# Nanobody mutations at the interface with a Bifidobacterium DUF600 family protein

Target, a DUF600 family protein from Bifidobacterium (possibly a single domain): MNDIEMVQGIFPIIAQRLPKNWQRMVFRASYGEDAYSMEYYVRKSNGVFIQCFEMPGVKEDNLLSDFVTMDKMIEGYRRSLDKKDLWWRMTLAVNADGTFKVDYDYDQIEEADDTWEARYLK

Starting nanobody, numbered sequentially along the chain: QVQLQESGGGLVQAGGSLRLSCTTSGLIFILAVLSWFRQAPGEEREFVGAIVGFSDRGDYADSVKGRFTISRDNAKNTFYLQMNSLKTEDTAVYYCAATNILRPEGEEPRLYWGQGTQVTVSS

The two are predicted to dock like this:
Amino acid sequence: MNDIEMVQGIFPIIAQRLPKNWQRMVFRASYGEDAYSMEYYVRKSNGVFIQCFEMPGVKEDNLLSDFVTMDKMIEGYRRSLDKKDLWWRMTLAVNADGTFKVDYDYDQIEEADDTWEARYLK
Amino acid sequence: QVQLQESGGGLVQAGGSLRLSCTTSGLIFILAVLSWFRQAPGEEREFVGAIVGFSDRGDYADSVKGRFTISRDNAKNTFYLQMNSLKTEDTAVYYCAATNILRPEGEEPRLYWGQGTQVTVSS
């Protein structure tokens, strides 16, 4: 599995939850030794990002179930990597026109959420 | 190789209904934008409607809203245009089209077309 195939697997799961007029979605997955965390943010044309757990009409249990399914796909890609390529966090940004970018962070140094948000939630 | 093939066109009376089909191959169907266009004689090709292969949410031209519906059968890699309350103005060659929903930044979108099927609405 390559990272394009991983993105093609996880994006439909996220997209089913998105409001009709979404413009940009930013997904973050962080992997520790025994745990992961996942969240995404959605922006409409008004420029305001809403976190996935705060989206109207989206139930927390459904999001958590989505993340379990997505974890299997992301770990499928992540486990295929050589040790030097093993990242601890991925960021997937998708625009409504279908373009995407995926970035990886390799240093296990926690940064403040404000720094990550300033980089990605534009 | 991506291929799209329309079927189901024909002659129908105004007020009637017709269902078009588009069978696809060579693309990841659930990750495609699946769309219909039409072209009347002497006119430019115009957008009719679109859906995404994993979603039931459709987007439609104003001229067909409430009358036309796009649906899909993922197991058959086929999507449909249900046309109801047909008007003579709906007479056109109808084309199905598809493009990948996702691509890396910097890559050009690719739009794939069928060959078209004629719909004629008589008064």

All structures and binding outcomes were computed, and none was measured.

## CDR1 and CDR3 contacts

Step 1 evaluated asparagine in place of Leu31, aspartate in place of Leu102 and phenylalanine in place of Arg103. This binder was predicted to bind more weakly than the starting design, and no reliable pose emerged. Leu31 had rested on target Gln8 and Pro12, Leu102 on target Phe11 and Phe100, and Arg103 had hydrogen-bonded to the backbone of target Asp97, Gly98 and Phe100. Placing a charge against two aromatic rings was plausibly costly, although the mutations were not separated.

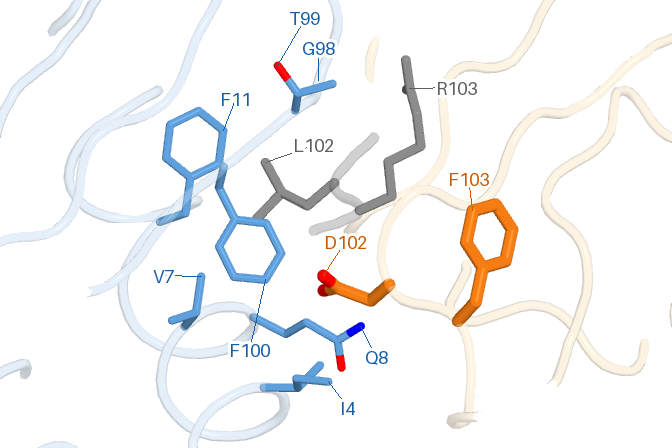
Phenylalanine for Arg103 and aspartate for Leu102, overlaid on the earlier pose near target Phe11, Gly98 and Phe100, with old side chains gray, new ones orange and target residues blue. These views use one predicted model apiece and draw its polar contacts as dashes; a bond that most other predictions lack is treated as absent in the text.

When step 2 introduced tyrosine in place of Ile28, asparagine in place of Leu31 and glutamine in place of Glu105, predicted binding improved. In CDR1, Tyr28 added target Ile4 to the existing Gln8 contact. Asn31 stayed against target Pro12 and hydrogen-bonded to both the backbone and side chain of Gln8, which leucine's side chain cannot do. In CDR3, Gln105 kept a backbone bond to target Phe100 but lost contact with target Lys101, while Arg103 gained a salt bridge to target Asp97. All three mutations entered the working design, with none individually credited.

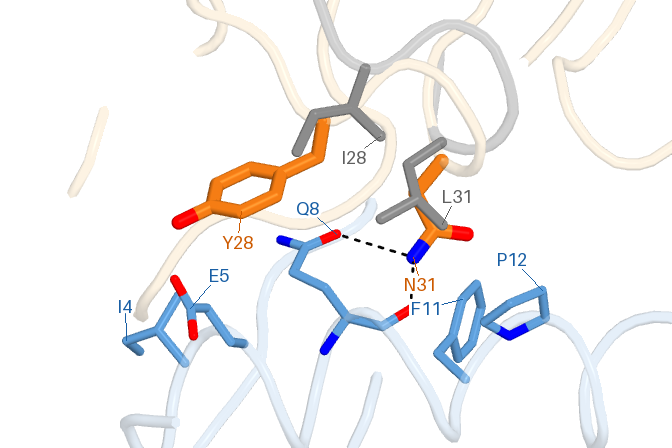
Asparagine for Leu31 and tyrosine for Ile28, beside target Ile4, Gln8 and Pro12.

In step 3, phenylalanine in place of Asn31 with glutamate in place of Pro104 seemed to hurt predicted binding badly. The complex could not be placed with confidence. A phenyl ring cannot reproduce the hydrogen bonds from Asn31 to target Gln8, and glutamate put a flexible, charged residue where proline had lain against target Phe100. Either could have been responsible.

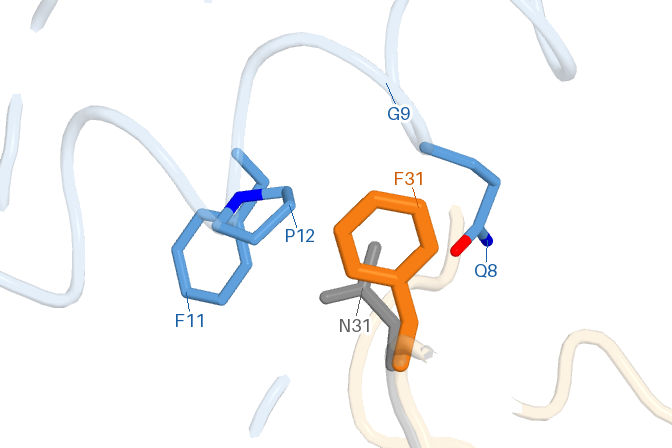
Phenylalanine for Asn31, overlaid on the earlier pose near target Gln8, Phe11 and Pro12.

## CDR3 along the target strand

In step 4, serine in place of Ile101 pushed predicted binding upward and was retained. Isoleucine had only grazed target Phe11, Asp97 and Gly98, and serine was similarly peripheral, near target Asp97, Gly98 and Thr99. Neighboring Leu102, however, gained packing and a backbone hydrogen bond with target Gln8, while the Arg103 salt bridge disappeared. The benefit may therefore have been indirect, with removal of a β-branched side chain letting the loop settle differently.

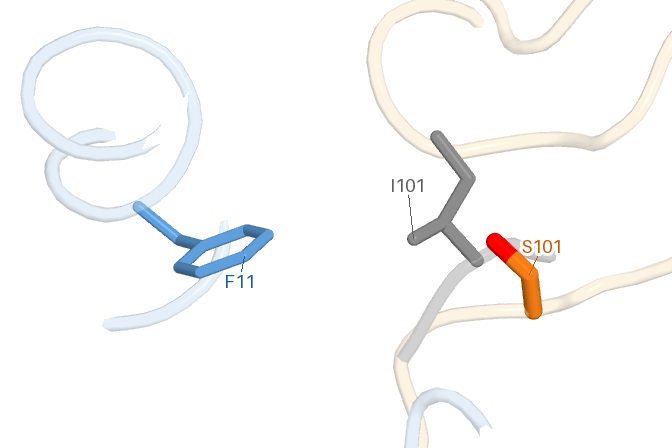
Serine for Ile101, shown with target Phe11.

Step 5 evaluated alanine in place of Pro104. This binder was predicted to bind far more weakly than the working design and had no dependable pose. Proline offers a nonpolar ring, here against target Phe100, and also restricts the backbone. Both roles may have mattered, since the flanking residues 103 and 105 formed backbone hydrogen bonds with that same target residue.

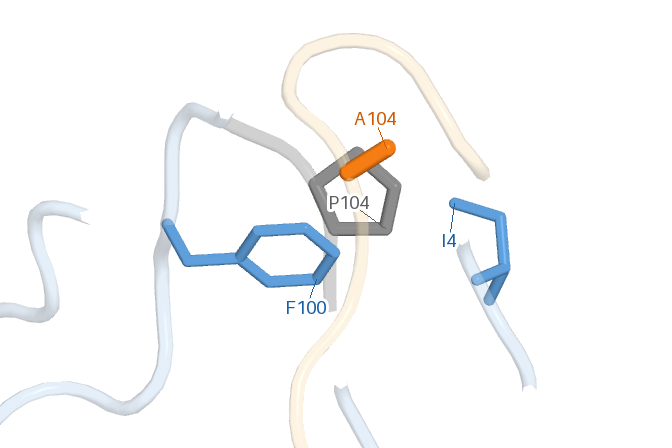
Alanine for Pro104, near target Ile4 and Phe100.

With aspartate in place of Ser101 and isoleucine in place of Arg103 in step 6, modelled binding weakened sharply. No trustworthy pose remained. Aspartate would have brought a negative charge near target Asp97. Isoleucine could in principle preserve the backbone pairing with target Gly98 and Phe100, but it lacks the long polar side chain suited to reaching the Asp97 backbone.

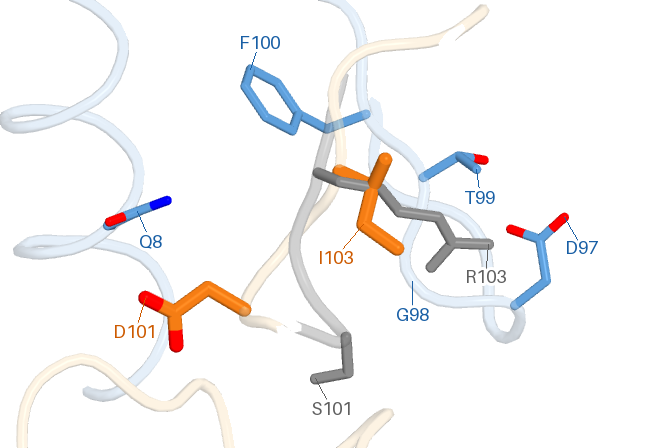
Isoleucine for Arg103 and aspartate for Ser101, near target Asp97, Gly98, Thr99 and Phe100.

## CDR1, CDR2 and the adjoining CDR3 residues

The step 7 combination of valine in place of Tyr28, glutamate in place of Arg57 and serine in place of Pro104 appeared very harmful to predicted binding. Its pose was unresolved. Tyr28 had by then been lying against target Glu5 and Gln8, and Arg57 in CDR2 close to the like charge of target Lys20. Glutamate should have relieved that repulsion, but in light of step 5, losing the proline could have outweighed any benefit.

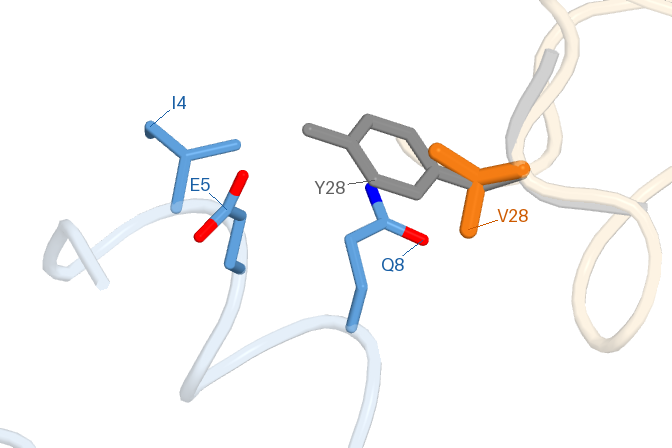
Valine for Tyr28, overlaid on the earlier pose near target Ile4, Glu5 and Gln8.

In step 8, isoleucine in place of Tyr28, lysine in place of Arg57 and valine in place of Ser101 drove predicted binding steeply downward. Ile28 touched target Gln8 but no longer Glu5, Lys57 made no stable contact, and Val101 packed against target Phe11. Arg103 recovered its salt bridge to target Asp97, while Leu102 lost its backbone bond to target Gln8. This reversed the exchange seen in step 4, consistent with β-branching at position 101 being unfavorable, though the contacts did not explain so large a drop.

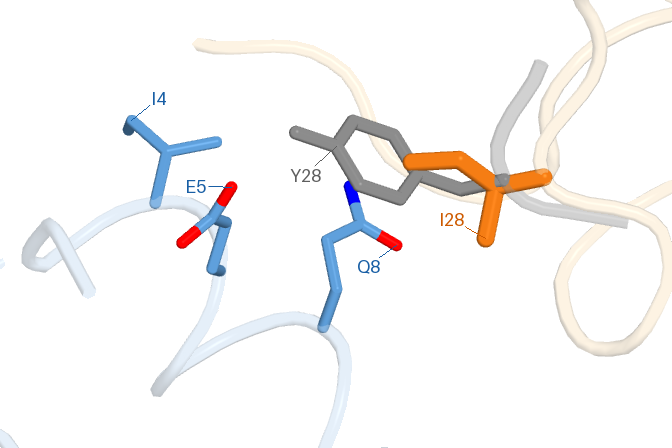
Isoleucine for Tyr28, beside target Ile4, Glu5 and Gln8.

Step 9 evaluated arginine in place of Phe54, leucine in place of Arg103 and glycine in place of Pro104. This binder was expected to bind much more weakly, and its placement was uncertain. Phe54 in CDR2 had covered target Phe11, Pro12 and Ala15, a nonpolar helical patch poorly suited to a charge. The CDR3 mutations also removed the arginine reaching target Asp97 and replaced the most constrained residue with the most flexible.

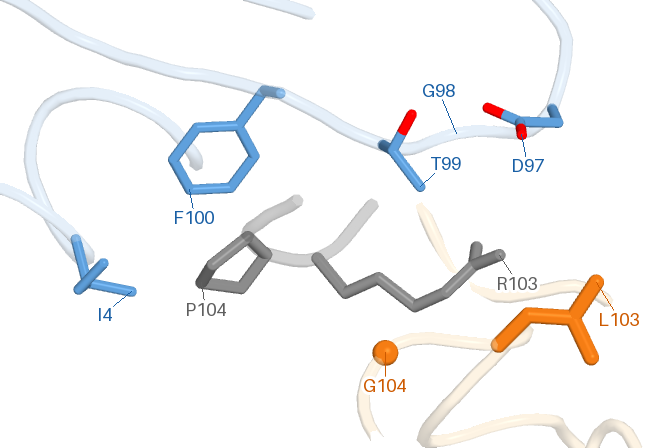
Leucine for Arg103 and glycine for Pro104, overlaid on the earlier pose near target Asp97, Thr99 and Phe100.

When step 10 introduced asparagine in place of Tyr28 and tyrosine in place of Phe54, computed binding improved, and both were carried forward. Tyr54 preserved the aromatic packing on target Phe11, Pro12 and Ala15, while Asn28 kept only target Gln8. Asn31 lost its bond to the Gln8 side chain, and Leu102 its backbone bond to that target residue, so neither bond was indispensable. The contacts did not account for the gain.

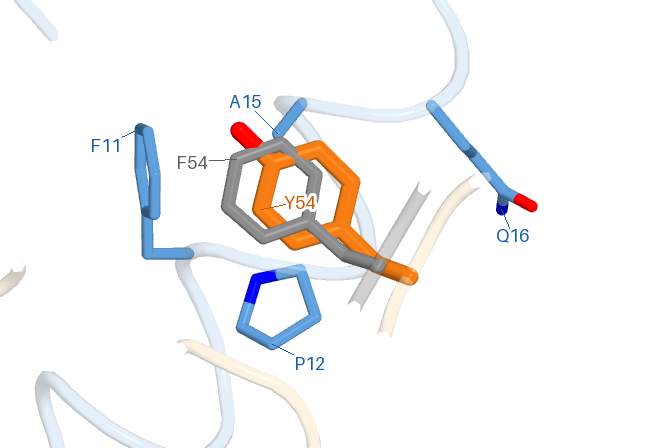
Tyrosine for Phe54, against target Phe11, Pro12, Ala15 and Gln16.

In step 11, lysine in place of Tyr54, lysine in place of Arg57 and alanine in place of Pro104 seemed to damage predicted binding severely. No credible pose was obtained. Lys54 removed the ring from the nonpolar helical patch, and Lys57 kept a positive charge where arginine had met target Lys20. Because Ala104 had been so damaging alone, little could be inferred about either lysine.

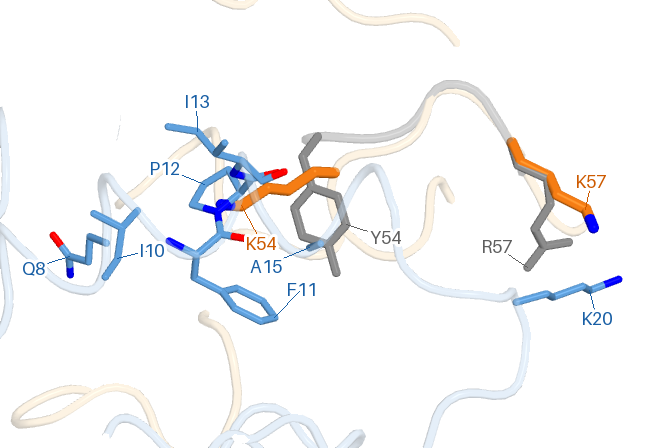
Lysines for Tyr54 and Arg57, overlaid on the earlier pose near target Phe11, Pro12, Ala15 and Lys20.

In step 12, aspartate in place of Arg57, leucine in place of Ser101 and aspartate in place of Gln105 moved predicted binding upward. All three joined the working design. Asp57 made no lasting contact, but the like-charge pairing with target Lys20 was gone. Leu101, which is not β-branched, packed on target Gly98, and Leu102 extended its contacts to target Val7. Asp105 kept the bond to target Phe100, as expected of a backbone interaction. Reduced repulsion and closer packing may both have contributed.

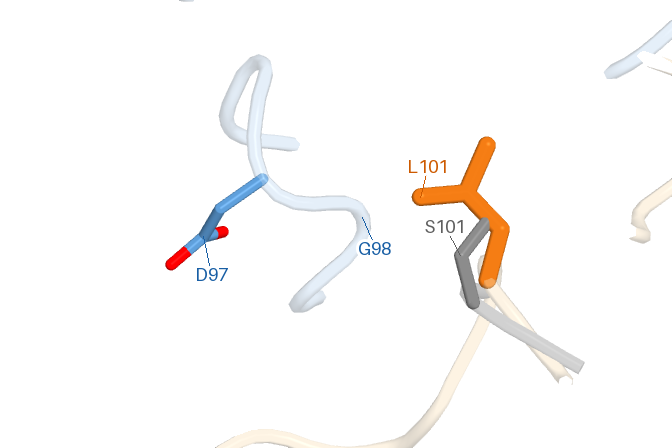
Leucine for Ser101, beside target Asp97 and Gly98.

## CDR3 between helix and strand

Step 13 evaluated aspartate in place of Tyr54, tyrosine in place of Leu102 and valine in place of Pro104. Predicted binding was far weaker than for the working design, with no well-defined pose. Leu102 had bridged target Val7, Gln8 and Phe11 on the helix and Phe100 on the strand, a space tyrosine may have overfilled. The other mutations brought a charge to the nonpolar patch and removed the proline, leaving several possible causes.

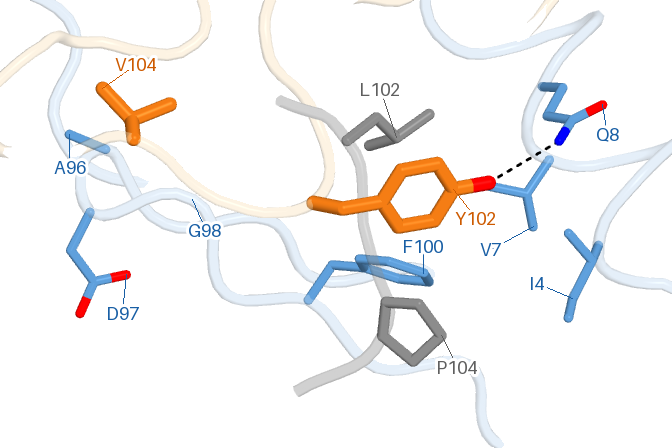
Tyrosine for Leu102 and valine for Pro104, near target Ile4, Val7, Gln8 and Phe100.

Once step 14 introduced tyrosine in place of Leu102, isoleucine in place of Arg103 and lysine in place of Asp105, modelled binding fell substantially. The pose was again unreliable despite the presence of Pro104. Position 105 had held its backbone bond to target Phe100 with three different side chains, so suspicion fell mainly on the loss of Leu102 and Arg103, although lysine was not tested alone.

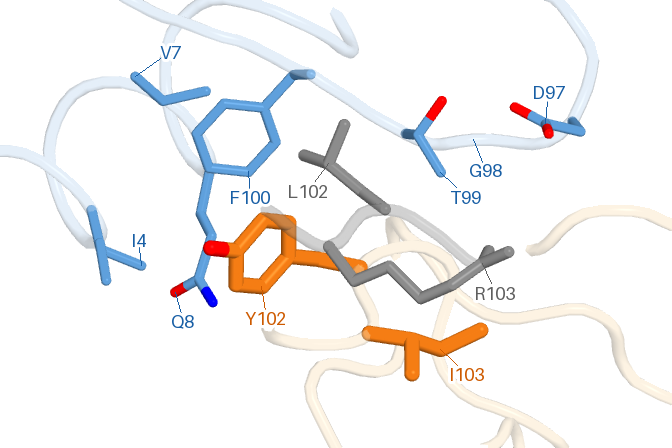
Tyrosine for Leu102 and isoleucine for Arg103, overlaid on the earlier pose near target Val7, Gln8, Asp97 and Phe100.

In step 15, glutamine in place of Leu102 appeared to hurt predicted binding greatly, and the model found no convincing pose. Glutamine is close to leucine in size, so its polarity was the likelier problem. An amide among target Val7, Phe11 and Phe100 would shed water with few hydrogen-bond partners to compensate.

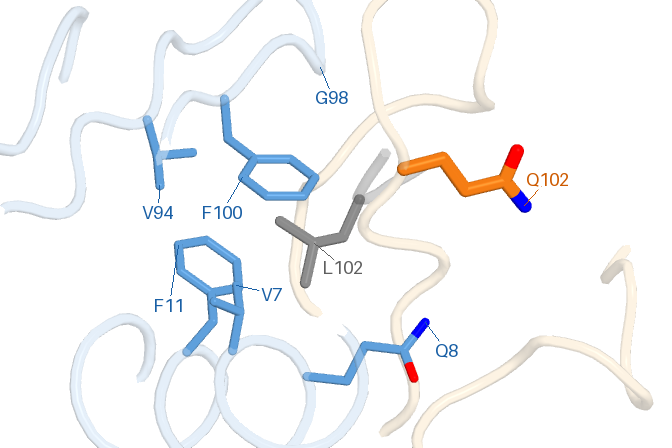
Glutamine for Leu102, among target Val7, Phe11, Val94 and Phe100.

In step 16, serine in place of Arg103 sent predicted binding far downward. The binder adopted a different pose, in which Ser103 had no persistent target contact. The bonds to the backbone of target Asp97, Gly98 and Phe100 were lost, as was packing on target Thr99. Since serine has the same backbone groups, the arginine side chain apparently helped hold the pairing in place.

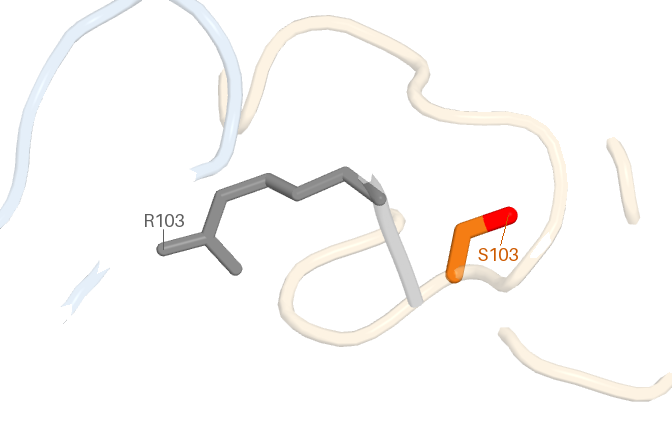
Serine for Arg103, with the earlier binder overlaid on the new pose and no target residue near enough to draw.

## The overall interface

The best design came from step 12 and carried Asn28, Asn31, Tyr54, Asp57, Leu101 and Asp105. It was predicted to bind far better than the starting nanobody, through a confidently modelled interface.

Final sequence: QVQLQESGGGLVQAGGSLRLSCTTSGLNFINAVLSWFRQAPGEEREFVGAIVGYSDDGDYADSVKGRFTISRDNAKNTFYLQMNSLKTEDTAVYYCAATNLLRPDGEEPRLYWGQGTQVTVSS

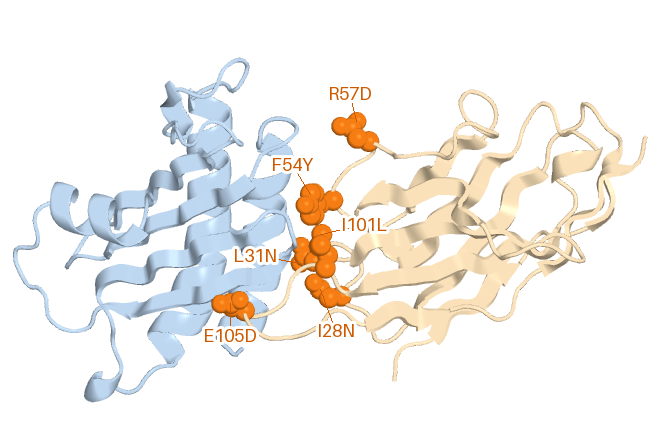
The whole final complex, with the target pale blue, the binder pale orange and side chains differing from the start as orange spheres.

The predictions favored a CDR3 built around three residues, each supported by a single mutation: nonpolar Leu102 between target Val7, Phe11 and Phe100, Arg103 along target Asp97 to Phe100, and Pro104 against target Phe100. Every variant replacing any of them fared worse. Position 105 contributed through its backbone and accepted glutamate, glutamine or aspartate. At position 101, serine was favored over isoleucine, and leucine was also accommodated.

Evidence elsewhere came only from combined mutations. It favored an aromatic ring at binder position 54 over target Phe11, Pro12 and Ala15, and asparagine at position 31 to bond with target Gln8, while position 28 accepted tyrosine or asparagine. The predictions argued most clearly against polarity at 102, shortening Arg103 and removing Pro104, and more tentatively against charge at 54, β-branching at 101 and a positive residue at 57 facing target Lys20.